# Reading a minibinder's interface with FabZ

The starting design is an 89-residue minibinder set against the 3-hydroxyacyl-[acyl-carrier-protein] dehydratase FabZ of Acinetobacter baumannii.

Target sequence: MQIQTIRQYLPHRYPFLLVDRVTEVTDNSIVGYKNVSINEEFLQGHFPEYPIMPGVLIVEALAQVSGVLGFIMNNETPKPGSLFLFAGAERVRFKKQVVAGDQLVLKSELVMQKRGIYKYNCTASVDGIVAATAEIMISHQKTEQA

Starting binder: DEEDERDEILLEAAELLENGDFDTPSEAAETIAEFLSKYADYFEENYAIIFAYENEEQGEIWYITAELVEDEDGKYKFKVDVEVFDYSR

The two are predicted to dock like this:
Amino acid sequence: MQIQTIRQYLPHRYPFLLVDRVTEVTDNSIVGYKNVSINEEFLQGHFPEYPIMPGVLIVEALAQVSGVLGFIMNNETPKPGSLFLFAGAERVRFKKQVVAGDQLVLKSELVMQKRGIYKYNCTASVDGIVAATAEIMISHQKTEQA
Amino acid sequence: DEEDERDEILLEAAELLENGDFDTPSEAAETIAEFLSKYADYFEENYAIIFAYENEEQGEIWYITAELVEDEDGKYKFKVDVEVFDYSR
């Protein structure tokens, strides 16, 4: 899955679209990646001496790839009145810093779905070494404009 | 089930952010800290949670990180931090 297809699933744009490609999709899991460039907007000032991908943005990338899986499982794309909201991430662990030049591999597996709430077990890794883990909760809610 | 209860607590915290009107990132973070600390017994030490708040007026996303920590008195409270990202450029 190339970026043009990803942009149909995710409304995010520069500088917050954090999934470059999706390489694997199953009934309940997805694998994608983000290439971390020295020119990333989030590396400007974080930190000038030590450019490091902010941990919260690693979690955001995991939430985005999980959202793509959610749309695929529901045979949907984003549309007015249909929202997939990042409700939160829990059990967050940061194990290794992610830096410019890294390919951040994003893995997500659906572990719970009920009442429009989706929970994913997620792992981000670089060169096969775990950089972060989190449980991510996404709410799929239909919003009707009054 | 204890996991279901944590999920409900997180959803309620996310709603506080969604429905809130915050002047500063610190105000949003303190609101979350206050709310989550009422439920400290549902979590374990060093449990880390992340929320996102979109401030459309300023073109910013505020990421609020909350971690359950033991204070000097041996009581558990959520320590919060906020990272702000400007997307209006």
């Amino acid at each position: 899955m190339q970026i043009q297809t990803i942009r149909q699933y995710l409304p995010h744009r520069y500088p917050f679209l954090l999934v470059d490609r999706v390489t694997e999709v199953t009934d309940n899991s997805i694998v994608g990646y983000k290439n971390v460039s020295i020119n990333e907007e989030f590396l400007q000032g974080h930190f000038p001496e030590y450019p490091i991908m902010p941990g919260v943005l690693i979690v955001e990338a995991l939430a985005q790839v999980s959202g793509v899986l959610g749309f695929i499982m529901n045979n949907e794309t984003p549309k007015p009145g249909s929202l997939f909201l990042f409700a939160g991430a829990e059990r967050v662990r940061f194990k290794k810093q992610v830096v410019a030049g890294d390919q951040l591999v994003l893995k997500s597996e659906l572990v719970m779905q009920k009442r429009g709430i989706y929970k994913y077990n997620c792992t981000a890794s670089v060169d096969g070494i775990v950089a972060a883990t989190a449980e991510i909760m996404i709410s799929h809610q239909k919003t009707e404009q009054a | 089930d204890e996991e279901d209860e944590r999920d409900e607590i997180l959803l309620e915290a996310a709603e506080l952010l969604e429905n809130g009107d915050f002047d500063t990132p610190s105000e949003a973070a303190e609101t979350i800290a206050e709310f989550l600390s009422k439920y400290a017994d549902y979590f374990e030490e060093n449990y880390a949670i992340i929320f996102a708040y979109e401030n459309e007026e300023q073109g910013e996303i505020w990421y609020i990180t909350a971690e359950l920590v033991e204070d000097e008195d041996g009581k558990y409270k959520f320590k919060v931090d906020v990272e702000v990202f400007d997307y209006s450029r």

The binder's first strand pairs with the target backbone at Ala89, Arg91 and Val92. Its first helix covers target Ala87, Ile117 and Met137, while its second and third strands meet a hydrophobic patch of target Phe16, Pro54, Val56 and Leu57.

All structures and binding changes here are computed predictions, not measurements. Swaps are always in the binder, and each variant is built from, and compared with, the best design so far.

## 1. E3A+Y47K+Y63R

Problem: Is binding lost with E3A+Y47K+Y63R?

Solution: Yes, predicted binding declines sharply. Originally, binder Glu3 pairs with target Lys119, binder Tyr47 hydrogen-bonds to target Glu90, and binder Tyr63 lies on target Val56 and Leu57 while bonding to Glu60. The variant has no reliable pose. Arginine may suit that hydrophobic surface poorly, but no swap is isolated.

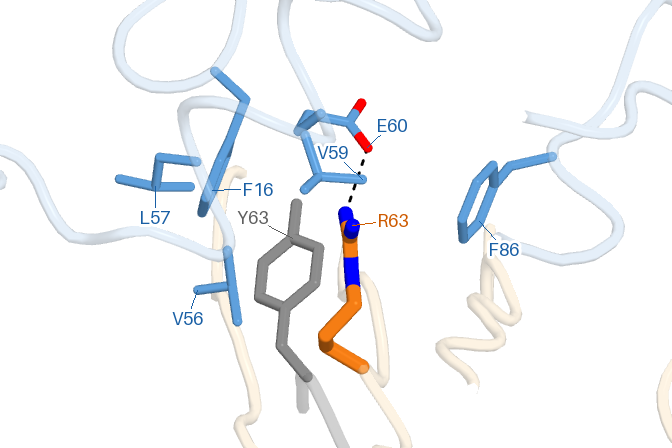
Y63R near target Val56, Leu57 and Glu60, with the old side chain gray, the new one orange and target residues blue. The close-ups each come from a single predicted structure, whose polar contacts are dashed; only those that persist from model to model count as bonds in the text.

## 2. A52K+I61Y+D86N

Problem: Is A52K+I61Y+D86N favourable or unfavourable for binding?

Solution: Favourable, as modelled, and all three swaps carry forward. On the first strand, binder Lys52 keeps alanine's contact with target Phe86 and adds a salt bridge to target Glu60. Binder Tyr61 rests on target Phe16 as isoleucine did, now joined by binder Tyr63. Binder Asn86 only grazes the target. Charge pairing and aromatic packing may both help.

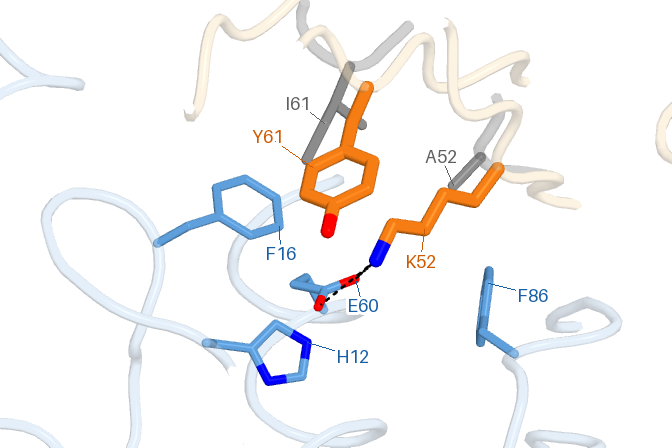
A52K and I61Y beside target Phe16, Glu60 and Phe86.

## 3. L10R+E44D+R89M

Problem: Is this binder improved by L10R+E44D+R89M?

Solution: It appears not; predicted binding worsens greatly. In the helix, binder Arg10 gains salt bridges to target Glu90 and Glu135 but approaches the positive target Lys119. Binder Asp44, shorter than glutamate, loses the bridge to target Arg91, and binder position 89 has no stable contact either way. The new charge pairs apparently cannot cover these costs.

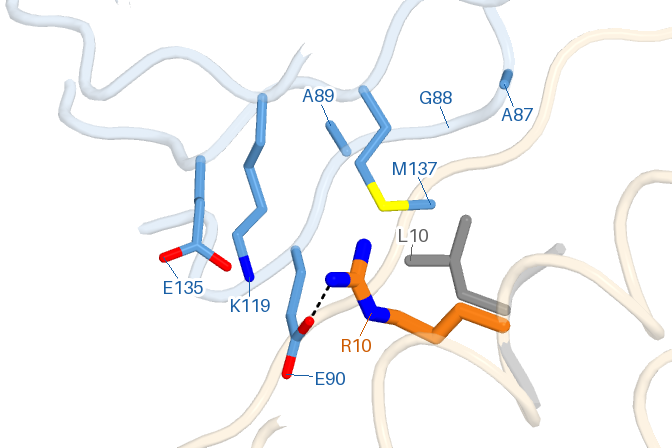
L10R among target Glu90, Lys119, Glu135 and Met137.

## 4. D4N+L10D+F85Y

Problem: Does D4N+L10D+F85Y give the target a stronger partner?

Solution: No, a weaker one is predicted. Neutral binder Asn4 gives up the salt bridge to target Lys114, and binder Asp10 puts negative charge beside target Glu90, where leucine had packed. Binder Tyr85 keeps phenylalanine's partners, so the charge changes offer the readier explanation.

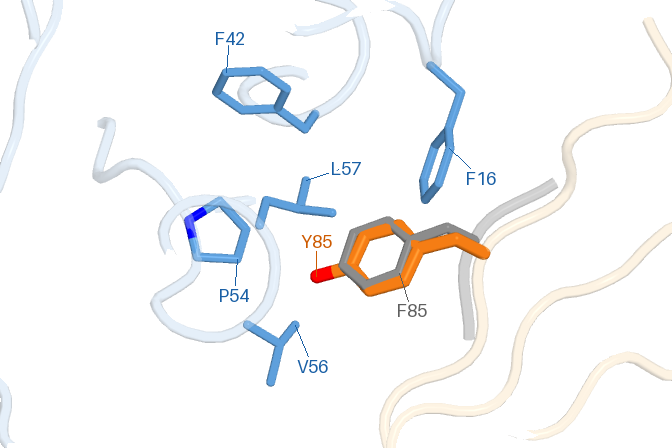
F85Y against target Phe16, Pro54, Val56 and Leu57.

## 5. L10M+L11M+A14Q

Problem: What is the expected affinity change for L10M+L11M+A14Q?

Solution: None to speak of, and the swaps are not kept. All three helix positions retain their partners, with binder Met11 also reaching target Ala87. Flexible, nonpolar methionine seems a fair substitute for leucine over target Ile117 and Met137.

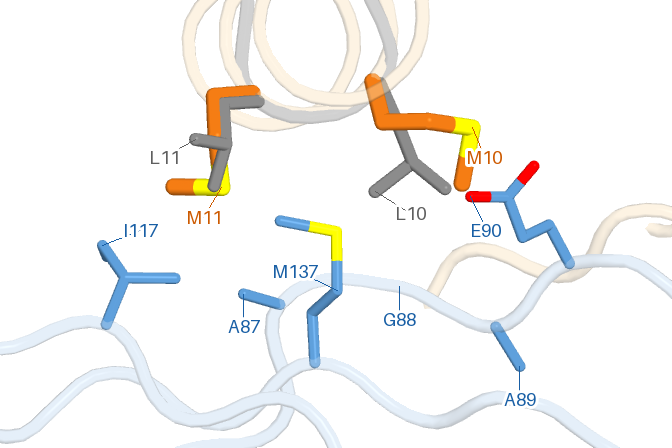
L10M and L11M near target Ala87, Ile117 and Met137.

## 6. A14L+E44L+Y87I

Problem: Is binding lost with A14L+E44L+Y87I?

Solution: Yes, modelled binding falls steeply. Binder Leu44 cannot form glutamate's salt bridge to target Arg91, and binder Tyr47 leaves target Glu90 and Arg91 for Arg93. Binder Leu14 still meets target Ala87, while binder position 87 stays marginal. Disruption of the loop around binder position 44 is a plausible cause.

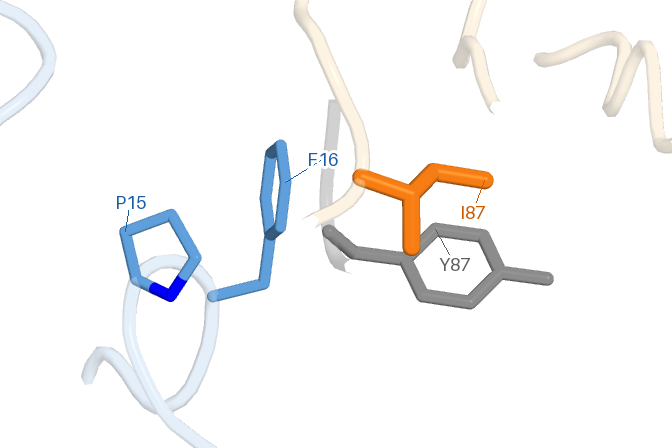
Y87I near target Pro15 and Phe16.

## 7. L10I+Y63Q+F85L

Problem: Is L10I+Y63Q+F85L favourable or unfavourable for binding?

Solution: Strongly unfavourable, by prediction. Binder Tyr63 and Phe85 both covered target Phe16, Val56 and Leu57, and their smaller replacements probably leave that patch underfilled. The variant cannot be placed with confidence, so its contacts, including those of binder Ile10, are unknown.

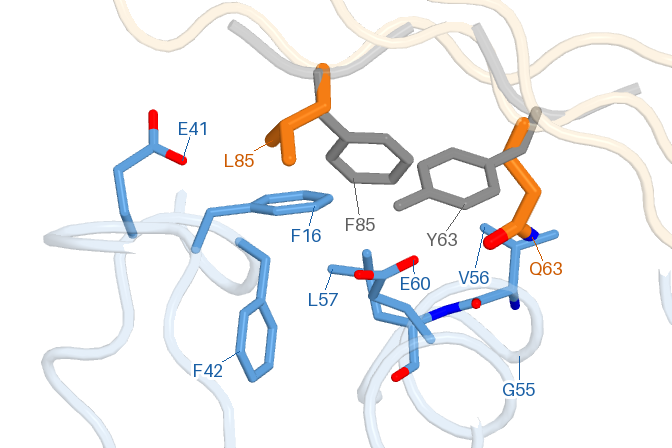
F85L and Y63Q laid onto the earlier design's pose, near target Phe16, Val56, Leu57 and Glu60.

## 8. Y61M+Y63H+N86W

Problem: Is this binder improved by Y61M+Y63H+N86W?

Solution: It appears not; computed binding is far worse. Both second-strand tyrosines that rested on target Phe16 are gone, and peripheral binder position 86 becomes bulky. No dependable pose emerges. Histidine may be too short to reproduce binder Tyr63's combination of packing and a hydrogen bond to target Glu60.

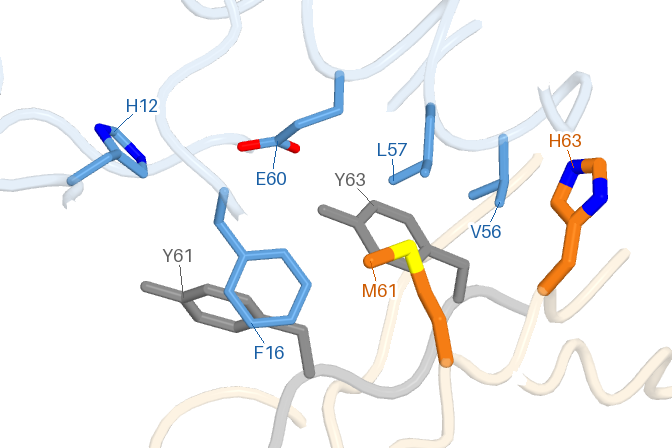
Y63H and Y61M with target Phe16, Val56, Leu57 and Glu60.

## 9. L11I+Y61W+E83L

Problem: Does L11I+Y61W+E83L give the target a stronger partner?

Solution: No, a much weaker one is expected. Binder Ile11 keeps target Ile117 but loses Met137, and binder Leu83 only brushes target Val56, where glutamate had packed. Binder Trp61 stays on target Phe16 while binder Tyr63 loses that contact, perhaps crowded by the larger ring. Shape seems to matter more here than added hydrophobicity.

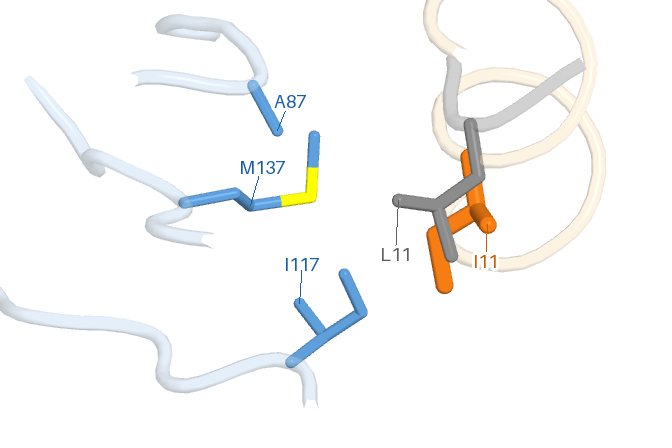
L11I beside target Ala87, Ile117 and Met137.

## 10. D7Y+K52Y+Y63H

Problem: What is the expected affinity change for D7Y+K52Y+Y63H?

Solution: A large decrease. The binder sits differently, without the salt bridges from its Asp7 to target Lys119 and its Lys52 to target Glu60. Binder His63 scarcely reaches target Glu60. The new tyrosines find nonpolar partners, including target Met112 and Phe84, but these apparently do not compensate.

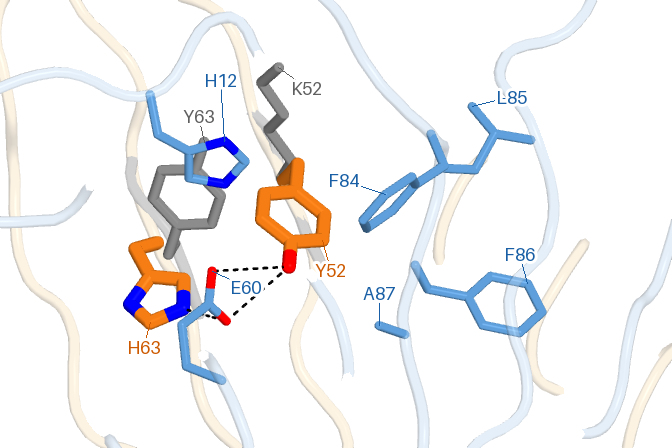
K52Y and Y63H near target Glu60, Phe84, Leu85 and Phe86, with the old binder laid onto the new pose.

## 11. D7N+L10Y+Y61T

Problem: Is binding lost with D7N+L10Y+Y61T?

Solution: Yes, predicted binding drops heavily. Binder Asn7 trades the salt bridge with target Lys119 for a hydrogen bond, and the small binder Thr61 no longer holds target Phe16. Binder Tyr10 adds hydrogen bonds to the target backbone at Gly88 and Ala89, seemingly too little to offset those losses.

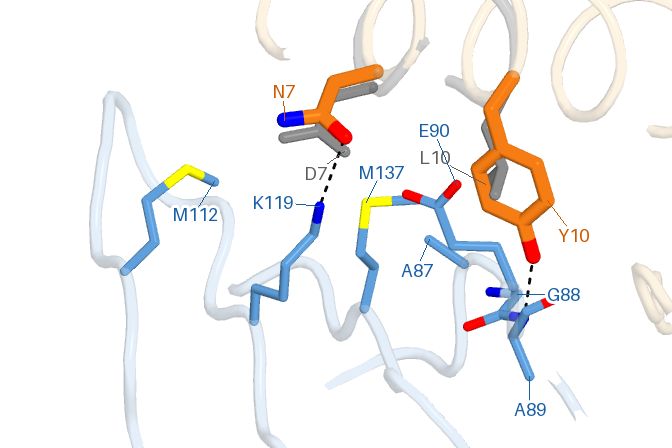
L10Y and D7N near target Gly88, Ala89, Lys119 and Met137.

## 12. E3D+L10Y+Y47W

Problem: Is E3D+L10Y+Y47W favourable or unfavourable for binding?

Solution: Very unfavourable, as computed. The shorter binder Asp3 loses target Lys119, and binder Trp47 lacks tyrosine's hydrogen bond to target Glu90. Binder Tyr10 again bonds to the target backbone, but binder Ala14, Glu44 and Ala48 all lose contacts, suggesting that the larger rings disturb the surrounding fit.

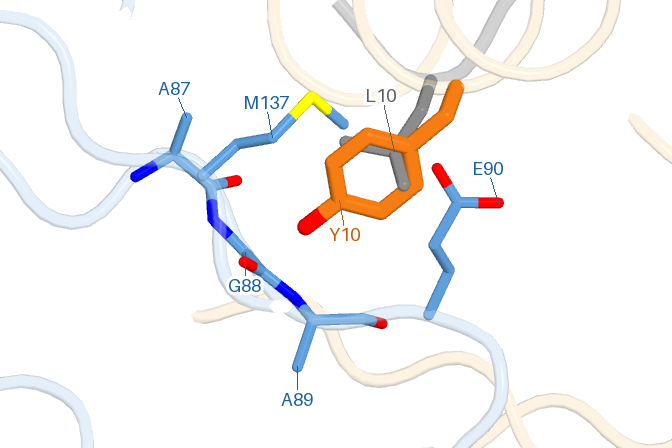
L10Y against target Ala87, Gly88, Ala89 and Met137.

## 13. N46Q+E83V+R89N

Problem: Is this binder improved by N46Q+E83V+R89N?

Solution: It appears not; modelled binding worsens. Binder positions 46 and 89 make no lasting contact before or after. On the third strand, binder Val83 only skims target Val56, and binder Tyr63 slips off target Phe16. Glutamate's longer side chain may supply packing that valine cannot.

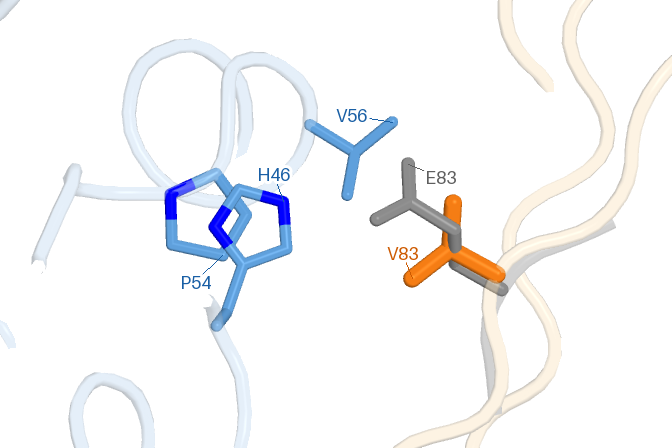
E83V near target His46, Pro54 and Val56.

## 14. E8D+L10F+Y63R

Problem: Does E8D+L10F+Y63R give the target a stronger partner?

Solution: No, a far weaker one is predicted, with no trustworthy pose. Binder Glu8 was peripheral, so suspicion falls on the loss of binder Tyr63 from the hydrophobic patch, or on the bulk of binder Phe10 where leucine met target Gly88 and Met137.

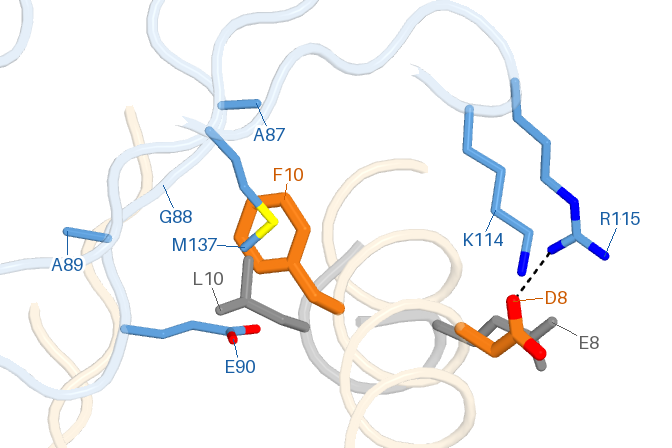
L10F and E8D with target Gly88, Glu90, Arg115 and Met137.

## 15. D7E+L10I+I49Y

Problem: What is the expected affinity change for D7E+L10I+I49Y?

Solution: An increase, making this the best design so far. On the first strand, binder Tyr49 lies against target Glu90 and Arg91, where isoleucine made little contact. Binder Glu7 keeps the bridge to target Lys119, and binder Ile10 stays on target Glu90 and Met137. Binder Arg6 gains a bridge to target Glu90 as binder Tyr47 shifts toward target Arg93. The added ring may help, though no swap can be credited alone.

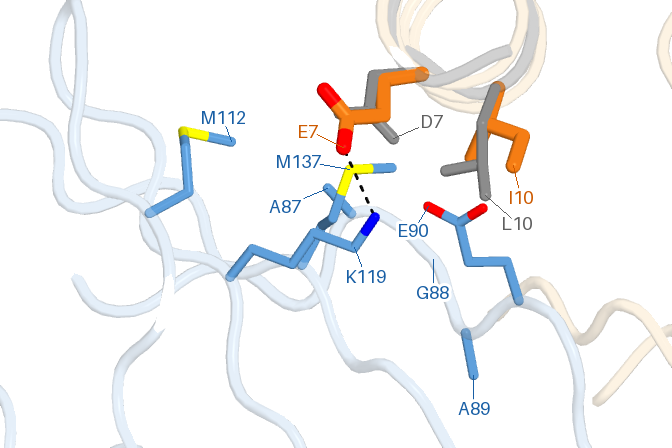
D7E and L10I beside target Glu90, Lys119 and Met137.

## 16. F51Q+E83Q+F85L

Problem: Is binding lost with F51Q+E83Q+F85L?

Solution: Yes, computed binding declines greatly. Binder Leu85 keeps target Phe16 and Leu57 but loses Pro54 and Val56, and binder Gln83 also loosens from target Val56. Binder Gln51 gains a hydrogen bond to the backbone of target Ala87, which seems a poor exchange for covering the patch.

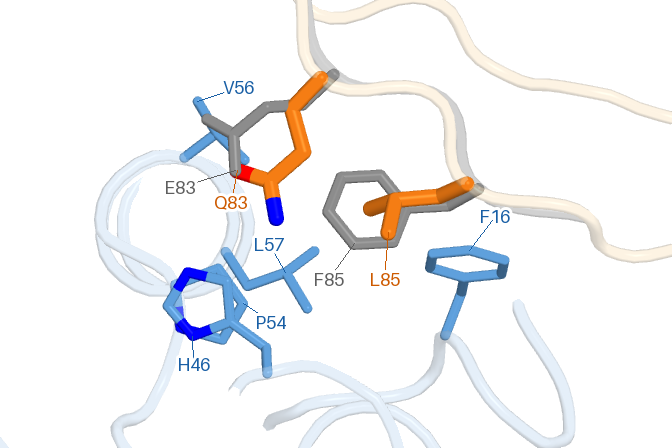
F85L and E83Q near target Phe16, Pro54, Val56 and Leu57.

## 17. I10S+Y49Q+Y87W

Problem: Is I10S+Y49Q+Y87W favourable or unfavourable for binding?

Solution: Highly unfavourable, as modelled. Small, polar binder Ser10 hydrogen-bonds to target Glu90, but both it and binder Leu11 lose target Met137. Binder Gln49 gives up target Arg91. Closer packing of binder Trp87 on target Pro15 and Phe16 apparently cannot repay this.

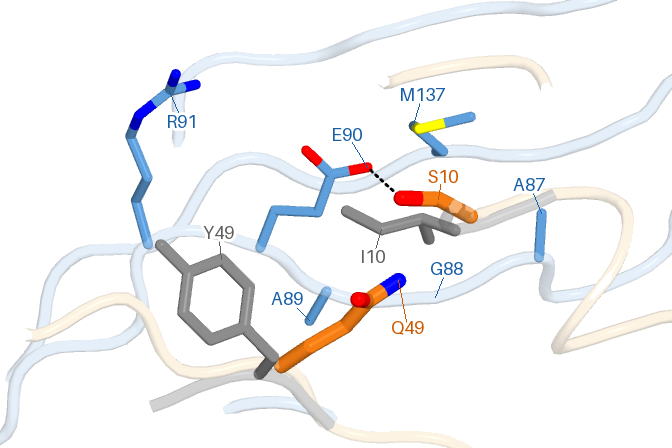
I10S and Y49Q near target Glu90, Arg91 and Met137.

## 18. E7P+F51Y+E83Y

Problem: Is this binder improved by E7P+F51Y+E83Y?

Solution: It appears not; predicted binding is much worse. Binder Pro7 touches target Met112, but the helix loses its salt bridges to target Lys114 and Lys119, plausibly because proline distorts it. Binder Tyr51 remains marginal, and binder Tyr83 gains packing on target His46 and Pro54 without rescuing the variant.

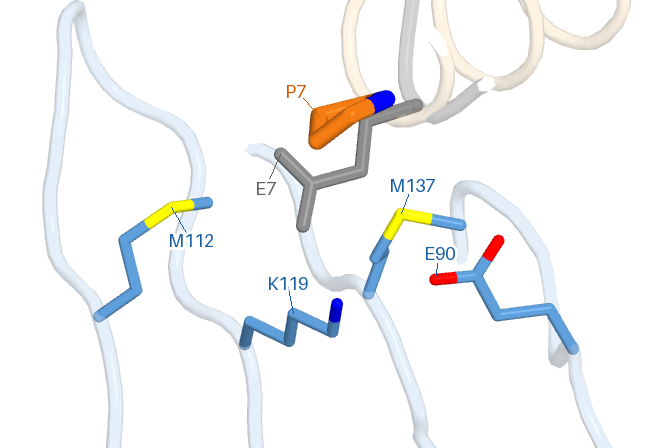
E7P near target Met112, Lys119 and Met137.

## The resulting design

The overall best is variant 15, carrying A52K+I61Y+D86N and D7E+L10I+I49Y. It is predicted to bind far better than the start, and its modelled interface is confident.

Final binder: DEEDEREEIILEAAELLENGDFDTPSEAAETIAEFLSKYADYFEENYAYIFKYENEEQGEYWYITAELVEDEDGKYKFKVDVEVFNYSR

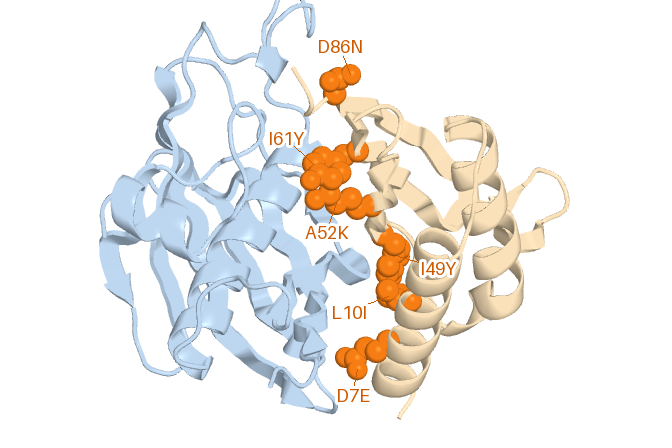
The whole final complex, with the target pale blue, the binder pale orange and side chains that differ from the start as orange spheres.

## What FabZ wants from a binder

Because swaps come in groups, preferences at single positions are inferences. The predictions favour a binder strand that pairs with the target backbone through binder Ala48 and Ile50, with aromatic residues covering the nearby hydrophobic patch. Binder Tyr61, Tyr63 and Phe85 provide that cover, and Glu83 packs at its edge. Every variant replacing binder Tyr63 loses or changes its pose, and every one replacing binder Glu83 or Phe85 fares worse.

On the binder helix, they favour medium-sized nonpolar side chains over target Met137: isoleucine, leucine or methionine at position 10, and leucine or methionine at 11. Around this core they favour complementary charges, with binder acids at 3, 4 and 7 facing target Lys114 and Lys119, binder Glu44 facing target Arg91, and binder Lys52 facing target Glu60. Binder tyrosines at 47 and 49 add packing on target Arg91.

The predictions disfavour proline in the binder helix, charged, small polar or aromatic residues at its position 10, and smaller side chains over the hydrophobic patch, even when the variant gains a hydrogen bond or salt bridge elsewhere.